# A nanobody against a Spirosoma response regulatory domain

The target is a response regulatory domain-containing protein from Spirosoma, and the sequence here may be just one domain of it.

Target sequence: MKSDNKWVALLDEDQDDFMILQQGINTWAPNLELHWFKSFTQFEQLLQTDMNLPSSIVLNGISPTGSEIDWIKRFKLDSRLAKIPIIILTEEYWEAQNQLYRAAGVFDYQPKPVSQSDLKHFIGRISDSITI

Starting nanobody (VHH): QVQLQESGGGLVQAGGSLRLSCATSTHLSNLALVAWFRQAPGKEREFVAVLSLELDLTDYANSVKNRFTISRDNAKNTVYLQMNSLKPEDTAVYYCAAEPKDRRKSGTSPGDNWGQGTQVTVSS

Predicted complex (target, then binder):
């Protein structure tokens, strides 16, 4: 089913992360659709369809398919995807990674939310990334 | 576990130069990034420079930009910090840190792999 709503791609193998983010979007950004992809290959398969590109991409920094750095490289090399804002969620914040991701043009880098207020803040960051 | 060992610290006059080395126990192709941090007495450890081995990108703290250069030698499994135009405020213990490329399999957090540090003292 093709959607006209703006949508966010979550590239993350963890279903619990998807369920938590979906609840946050339903609560604080209900006009956005969240689409979950367990691998970059699954995301690439969607790009072969007529579906519009995502308005923002959320990457989990701990993924069995590779580091978030590898996915950033792939997105920046694809002219269709290079301008889409990327947000990195990490298990543990590290300033060296923050500096590197900022230099690579990543929109935001932060630890995974652990509270409702953290989640609300993160949903707000997703909304900020989409603003024209 | 990645073992890191810094060397090259010492005493230098203001305006001078030093090159720090960070020798790693593994081939650099096994690492995602290497970074330098420093800690002056009574201060928190602060970021200095980072080299992404995967993106071929570098970045620097504003306080050292255009004076410090991070680089690597793959054959020696070593990352360098070239420090030029040194100032007394650069006096600190300098630490290198690394993130393994495949941290997801090891359960290792970013910044878990640190060297013991090397002292840099810049006299006026």
């Amino acid at each position: 089913m093709k959607s006209d709503n703006k949508w966010v791609a979550l590239l993350d193998e963890d279903q619990d992360d998807f369920m938590i983010l979906q609840q946050g979007i339903n609560t604080w950004a209900p006009n956005l659709e969240l689409h979950w992809f367990k691998s970059f290959t699954q995301f690439e398969q969607l790009l072969q369809t007529d579906m519009n590109l995502p308005s923002s991409i959320v990457l989990n920094g701990i993924s069995p398919t590779g580091s978030e750095i590898d996915w950033i490289k792939r997105f920046k090399l694809d002219s269709r995807l290079a301008k889409i804002p990327i947000i990195i969620l990490t298990e543990e914040y590290w300033e060296a990674q923050n500096q590197l991701y900022r230099a690579a043009g990543v929109f935001d880098y932060q630890p995974k939310p652990v509270s409702q207020s953290d989640l609300k803040h993160f949903i707000g960051r997703i909304s900020d990334s989409i603003t024209i | 576990q990645v073992q890191l060992q810094e060397s090259g610290g010492g005493l230098v006059q203001a305006g001078g130069s030093l090159r720090l080395s960070c020798a790693t126990s593994t081939h650099l192709s096994n690492l995602a990034l290497v970074a330098w941090f420093r800690q002056a007495p009574g201060k928190e450890r602060e970021f200095v420079a980072v080299l992404s081995l995967e993106l071929d990108l570098t970045d620097y703290a504003n306080s050292v930009k255009n004076r410090f250069t991070i680089s690597r030698d793959n054959a020696k499994n070593t990352v360098y910090l070239q420090m030029n135009s040194l100032k007394p405020e650069d006096t600190a213990v300098y630490y290198c840190a690394a993130e393994p490329k495949d941290r997801r399999k090891s359960g290792t957090s970013p910044g878990d792999n640190w060297g013991q540090g090397t002292q840099v003292t810049v006299s006026s």

The site combines two helical stretches of the target, around I69 to K73 and A96 to A104, with loop residues such as S67 and W94. Numbering runs sequentially along each chain, without an antibody scheme.

All structures and effects here are computed, by comparing predicted interfaces, and none is measured. Each mutant is built on the best design so far and judged against it.

## The CDR2 and CDR3 loops

Binder S52 rests against target L100, while binder A98 grazes target W94 and binder R103 grazes target I62 and T90. Can I order S52W, A98S and R103K together without worrying about losing binding?

Prediction: No, binding is expected to drop, and the starting design stays. No reliable pose emerges. Tryptophan may be too bulky at position 52, but the effects of the three edits cannot be separated.

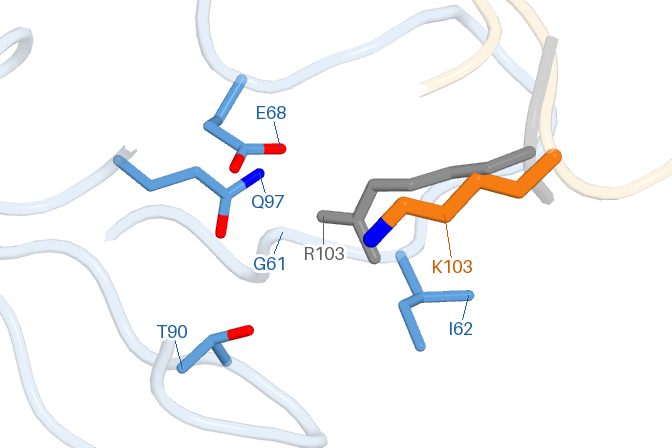
R103K laid onto the earlier pose near target I62, E68 and T90, with the old side chain gray, the new one orange and target residues blue. These views use one predicted model apiece and draw its polar contacts as dashes; some don't hold up in repeat predictions, and the text doesn't count them.

If I introduce only R103W, replacing the CDR3 arginine that brushes target I62 and T90, does binding go down?

Prediction: No, predicted binding rises sharply, and R103W is carried forward. The tryptophan only skims target G66 and Q97. Elsewhere, binder R104 gains a salt bridge to target E68, while binder E54 loses a backbone hydrogen bond with target K73. The benefit may be indirect, with the ring settling the loop so that its neighbor can pair.

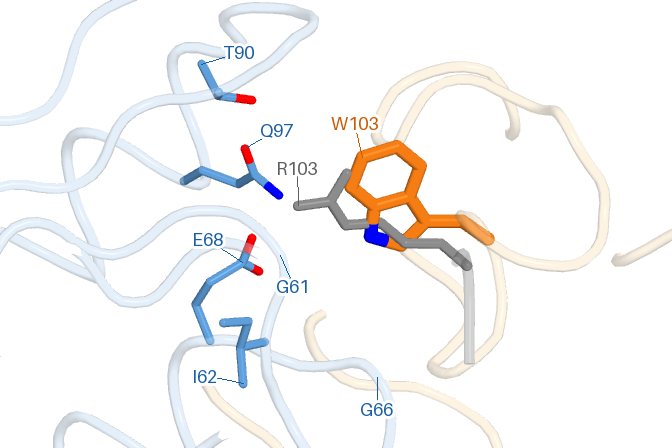
R103W among target I62, G66, E68, T90 and Q97.

Binder S52 touches target L100, binder D59 touches target A103, and binder P110 lies against target E92, W94 and Q97. Do S52V, D59I and P110K together weaken or strengthen the grip?

Prediction: They greatly weaken the modelled grip. Binder V52 and I59 keep the same partners, but K110 hardly reaches those of the proline, and the pose shifts. Binder V50 picks up target A96, while binder L33 and L55 lose target L100 and K73, respectively. Losing the rigid proline may unsettle CDR3, though either CDR2 edit could contribute.

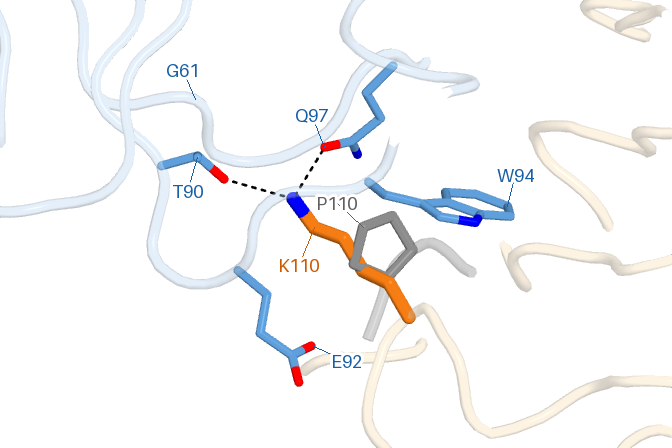
P110K beside target E92, W94 and Q97.

## Charged side chains at the interface

Binder D59, in CDR2, sits against target A103. Can I order D59R without risking binding?

Prediction: No, binding is expected to fall steeply. The nanobody can no longer be placed with confidence. A long, positive side chain may fit poorly where a short one lay against the helix.

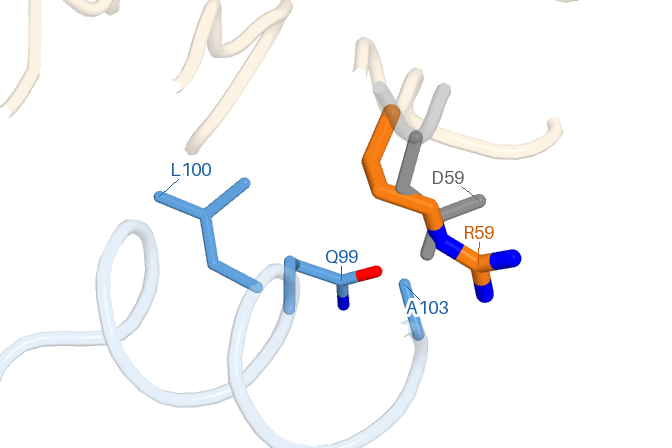
D59R near target Q99, L100 and A103.

Binder R104, in CDR3, contacts target G61 and forms the salt bridge with target E68. If I introduce R104G, does binding go down?

Prediction: Yes, computed binding drops a long way, and the pose becomes uncertain. Glycine cannot pair with the glutamate and makes a loop more flexible, both plausible reasons for the loss.

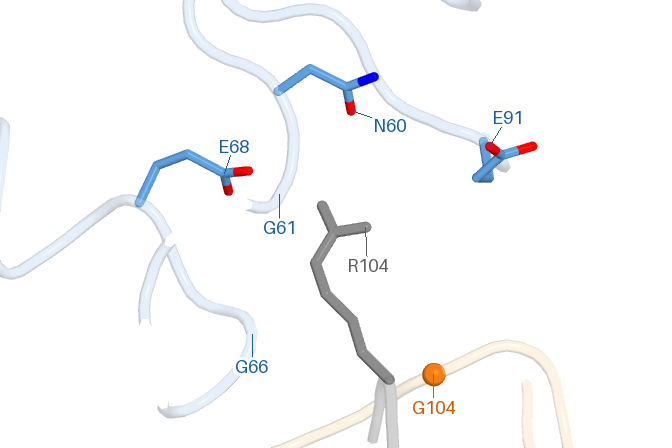
R104G with target G61, G66 and E68.

Binder E99, also in CDR3, hydrogen-bonds to target Q97. Does E99D weaken or strengthen the hold on the target?

Prediction: It weakens the predicted hold. The aspartate lies against target W94, and the bond to Q97 is gone. The charge is unchanged, so in this design the shorter reach is the likely cost.

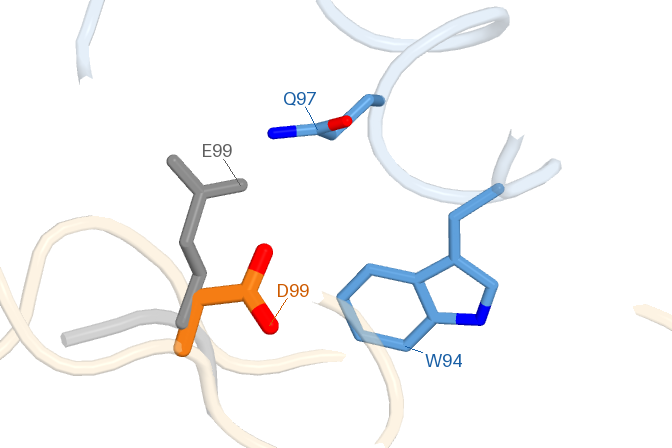
E99D beside target W94 and Q97.

Is it safe to order E99F, which puts an aromatic ring in place of that same hydrogen-bonding partner of target Q97?

Prediction: No, a large loss of binding is expected, and no dependable pose is found. Phenylalanine cannot supply the hydrogen bond, and its bulk may crowd the space near target W94.

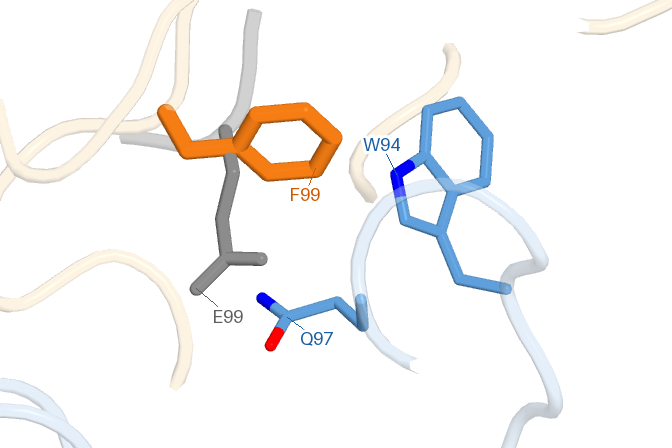
E99F with target W94 and Q97.

## The nonpolar face of CDR1 and CDR2

In CDR2, binder L55 meets target I69 and K73, and binder L57 meets target L100, A103 and A104. Binder P100, in CDR3, makes no lasting contact. If I introduce L55F, L57I and P100L, does binding go down?

Prediction: No, modelled binding holds about steady, and the edits are not kept. Binder F55 adds target D70, binder I57 trades target A104 for I69 and K73, and the binder's new L100 still has no steady partner. This patch seems to accept different hydrophobic shapes, although opposing effects could be cancelling.

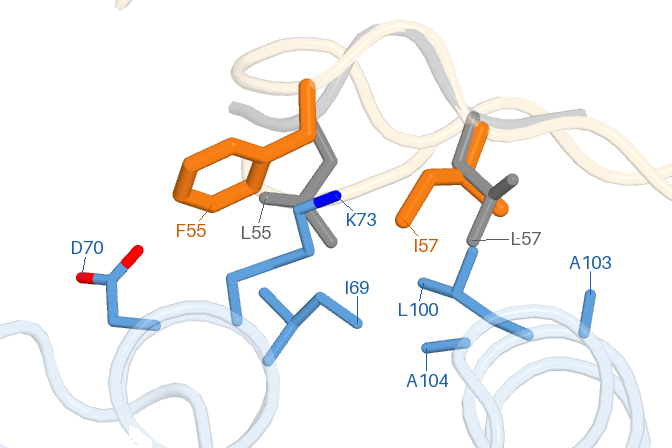
L57I and L55F with target I69, D70, K73, L100, A103 and A104.

Binder L33, in CDR1, nestles against target W94, Q97 and L100. Does L33N loosen or tighten the grip?

Prediction: It loosens the computed grip severely, leaving no trustworthy pose. Asparagine is close to leucine in size but polar, which suggests that this largely greasy spot needs a nonpolar partner.

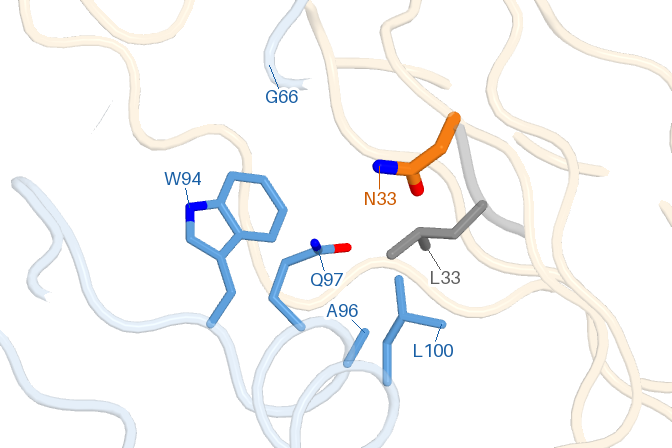
L33N among target W94, A96, Q97 and L100.

Nearby, binder A35 only just reaches target A96. Can I order A35L and count on keeping binding?

Prediction: No, binding is expected to be much poorer. The complex has no well-defined arrangement. The light contact of alanine may mark a tight space with no room for leucine.

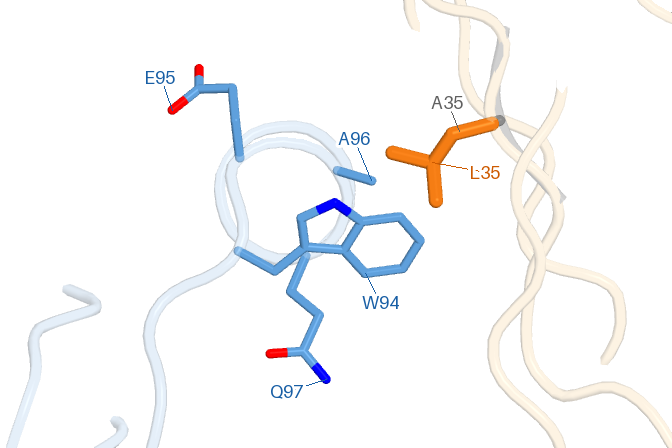
A35L laid onto the earlier pose near target W94, E95, A96 and Q97.

## CDR2 along the target helix

If I introduce D59L, making the binder residue that rests on target A103 nonpolar, does binding go down?

Prediction: Yes, predicted binding drops heavily, with no convincing pose. Leucine might seem a natural match for alanine, but target Q99 is also close, and this position may need a compact polar group.

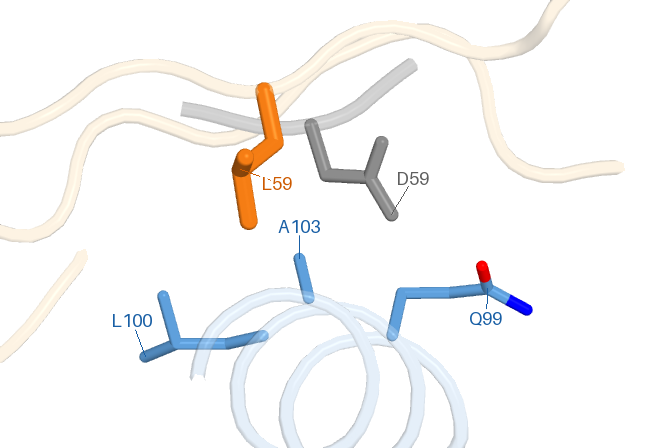
D59L near target Q99, L100 and A103.

D59N turns the same binder aspartate beside target A103 into an amide. Does that weaken or strengthen the grip?

Prediction: It strengthens the modelled grip, and D59N joins R103W in the best design so far. The asparagine keeps target A103, presses against target Q99 and hydrogen-bonds to both its side chain and its backbone. Binder V50 also gains contact with Q99. An amide can donate hydrogen bonds while keeping the size of aspartate, a combination that leucine and arginine lack and that probably explains the gain.

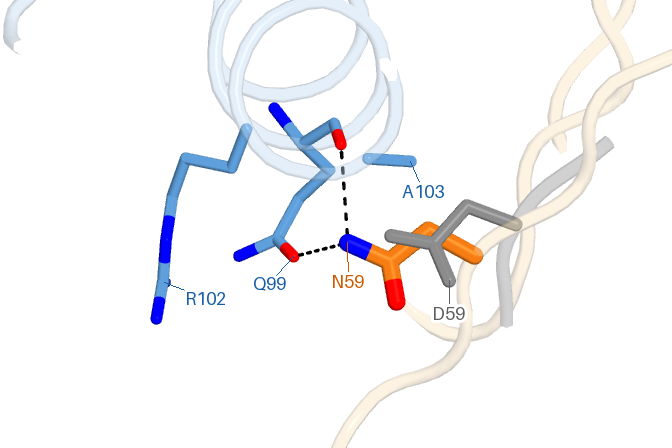
D59N with target Q99, R102 and A103.

Binder V50 now touches target Q99 and L100, binder S52 touches target L100, and binder L55 touches target I69 and K73. Can I order V50N, S52R and L55I without fear of losing binding?

Prediction: No, a major drop is expected, and the nanobody's placement is unresolved. Polarity and bulky charge beside target L100 are plausible causes, but this mutant isolates none of its edits.

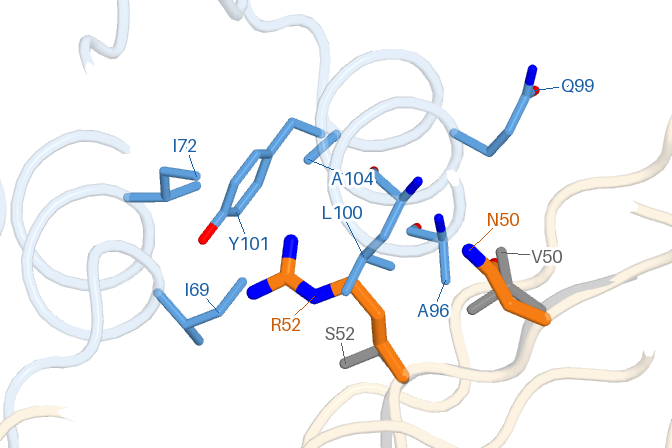
V50N and S52R laid onto the earlier pose near target I69, Q99 and L100.

## Around the rim of the site

Binder K105, in CDR3, brushes target P64 and T65. If I introduce K105R, does binding go down?

Prediction: No, computed binding stays about level, and lysine is retained. Arginine makes the same faint contacts, so swapping one long positive side chain for another appears to matter little here.

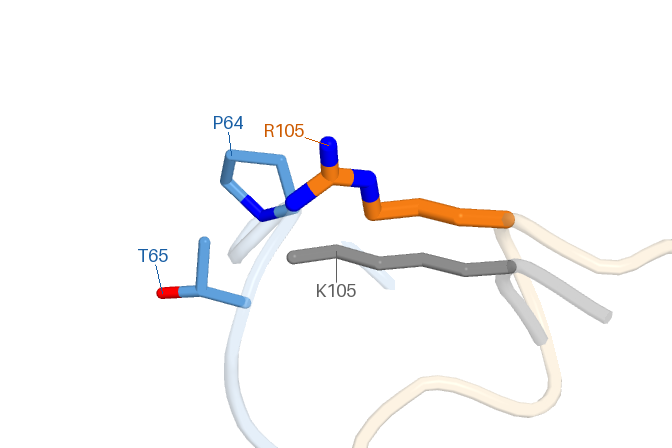
K105R beside target P64 and T65.

Binder G111, further along CDR3, has a glancing contact with target W94. Does G111D weaken or strengthen the hold?

Prediction: Neither, the predicted hold is essentially unchanged, and glycine stays. The aspartate lies more fully against target W94, but the added contact brings no clear benefit.

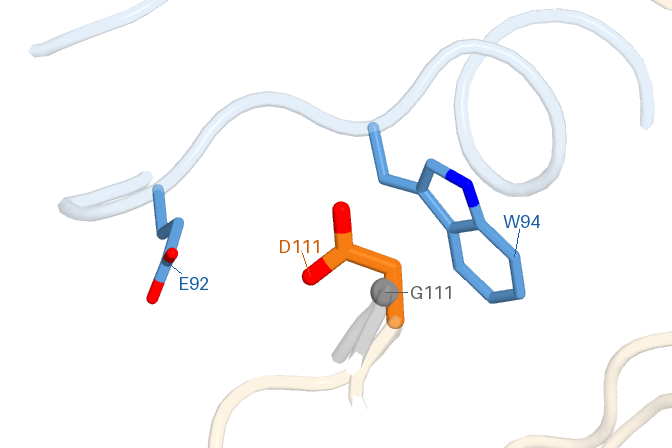
G111D near target E92 and W94.

Binder L55 leans on target I69 and K73, binder T58 in the same CDR2 loop grazes target A103, and binder E99 hydrogen-bonds to target Q97. Can I order L55I, T58K and E99D without worrying about losing binding?

Prediction: Yes, binding is expected to improve, and all three edits are kept. Binder I55 adds target D70, binder K58 still only grazes target A103, and binder D99 both touches and hydrogen-bonds to target W94. Binder W103 now settles against target G66 and bonds to its backbone.

A close approach of like charges, binder E54 and target D70, disappears, as do the contacts of binder L33 with target W94 and binder F47 with target A96. The new hydrogen bonds and reduced repulsion may outweigh the losses. No single edit can take the credit, and E99D alone lowers predicted binding in an earlier design.

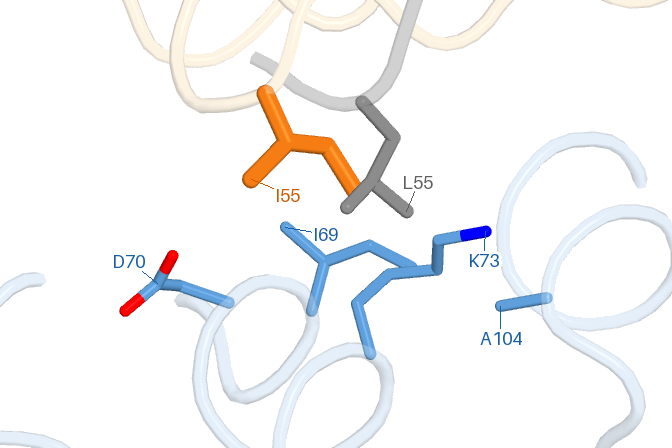
L55I with target I69, D70, K73 and A104.

## The whole interface

The best design overall carries L55I, T58K, D59N, E99D and R103W. It is predicted to bind far better than the starting nanobody, and its interface is modelled with confidence.

Final sequence: QVQLQESGGGLVQAGGSLRLSCATSTHLSNLALVAWFRQAPGKEREFVAVLSLEIDLKNYANSVKNRFTISRDNAKNTVYLQMNSLKPEDTAVYYCAADPKDWRKSGTSPGDNWGQGTQVTVSS

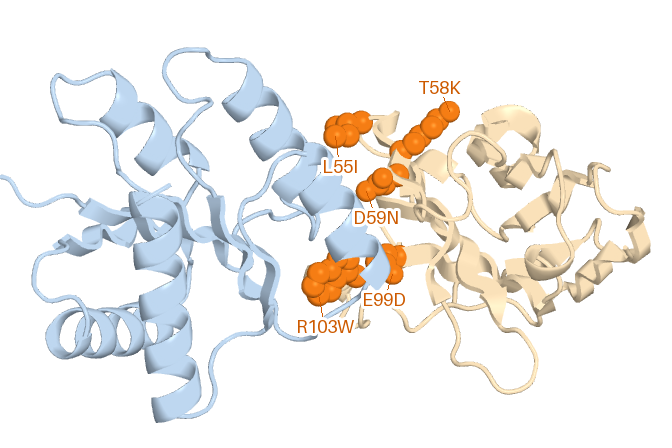
The final complex, with the target pale blue, the binder pale orange and the side chains that differ from the start as orange spheres.

The predictions favor a largely nonpolar center over target W94, A96 and L100, supplied by binder L33, F37, V50, A97, P110 and W114, with small residues retained at binder positions 35 and 52. Hydrophobic side chains at binder 55 and 57 cover target I69, K73, A103 and A104, with some apparent freedom of shape.

Around that center, they favor well-matched partners: asparagine at binder 59 for target Q99, tryptophan at binder 103 beside target G66, and arginine at binder 104 for target E68. Binder 99 suits a hydrogen-bonding acid, with aspartate favored over glutamate only in the company of other edits.

In the binder, the predictions argue against a polar residue at 33, added bulk at 35, leucine or arginine at 59, phenylalanine at 99 and loss of the arginine at 104. Large residues at 52, a polar one at 50 and replacement of P110 also deserve caution, though that evidence comes only from combined edits.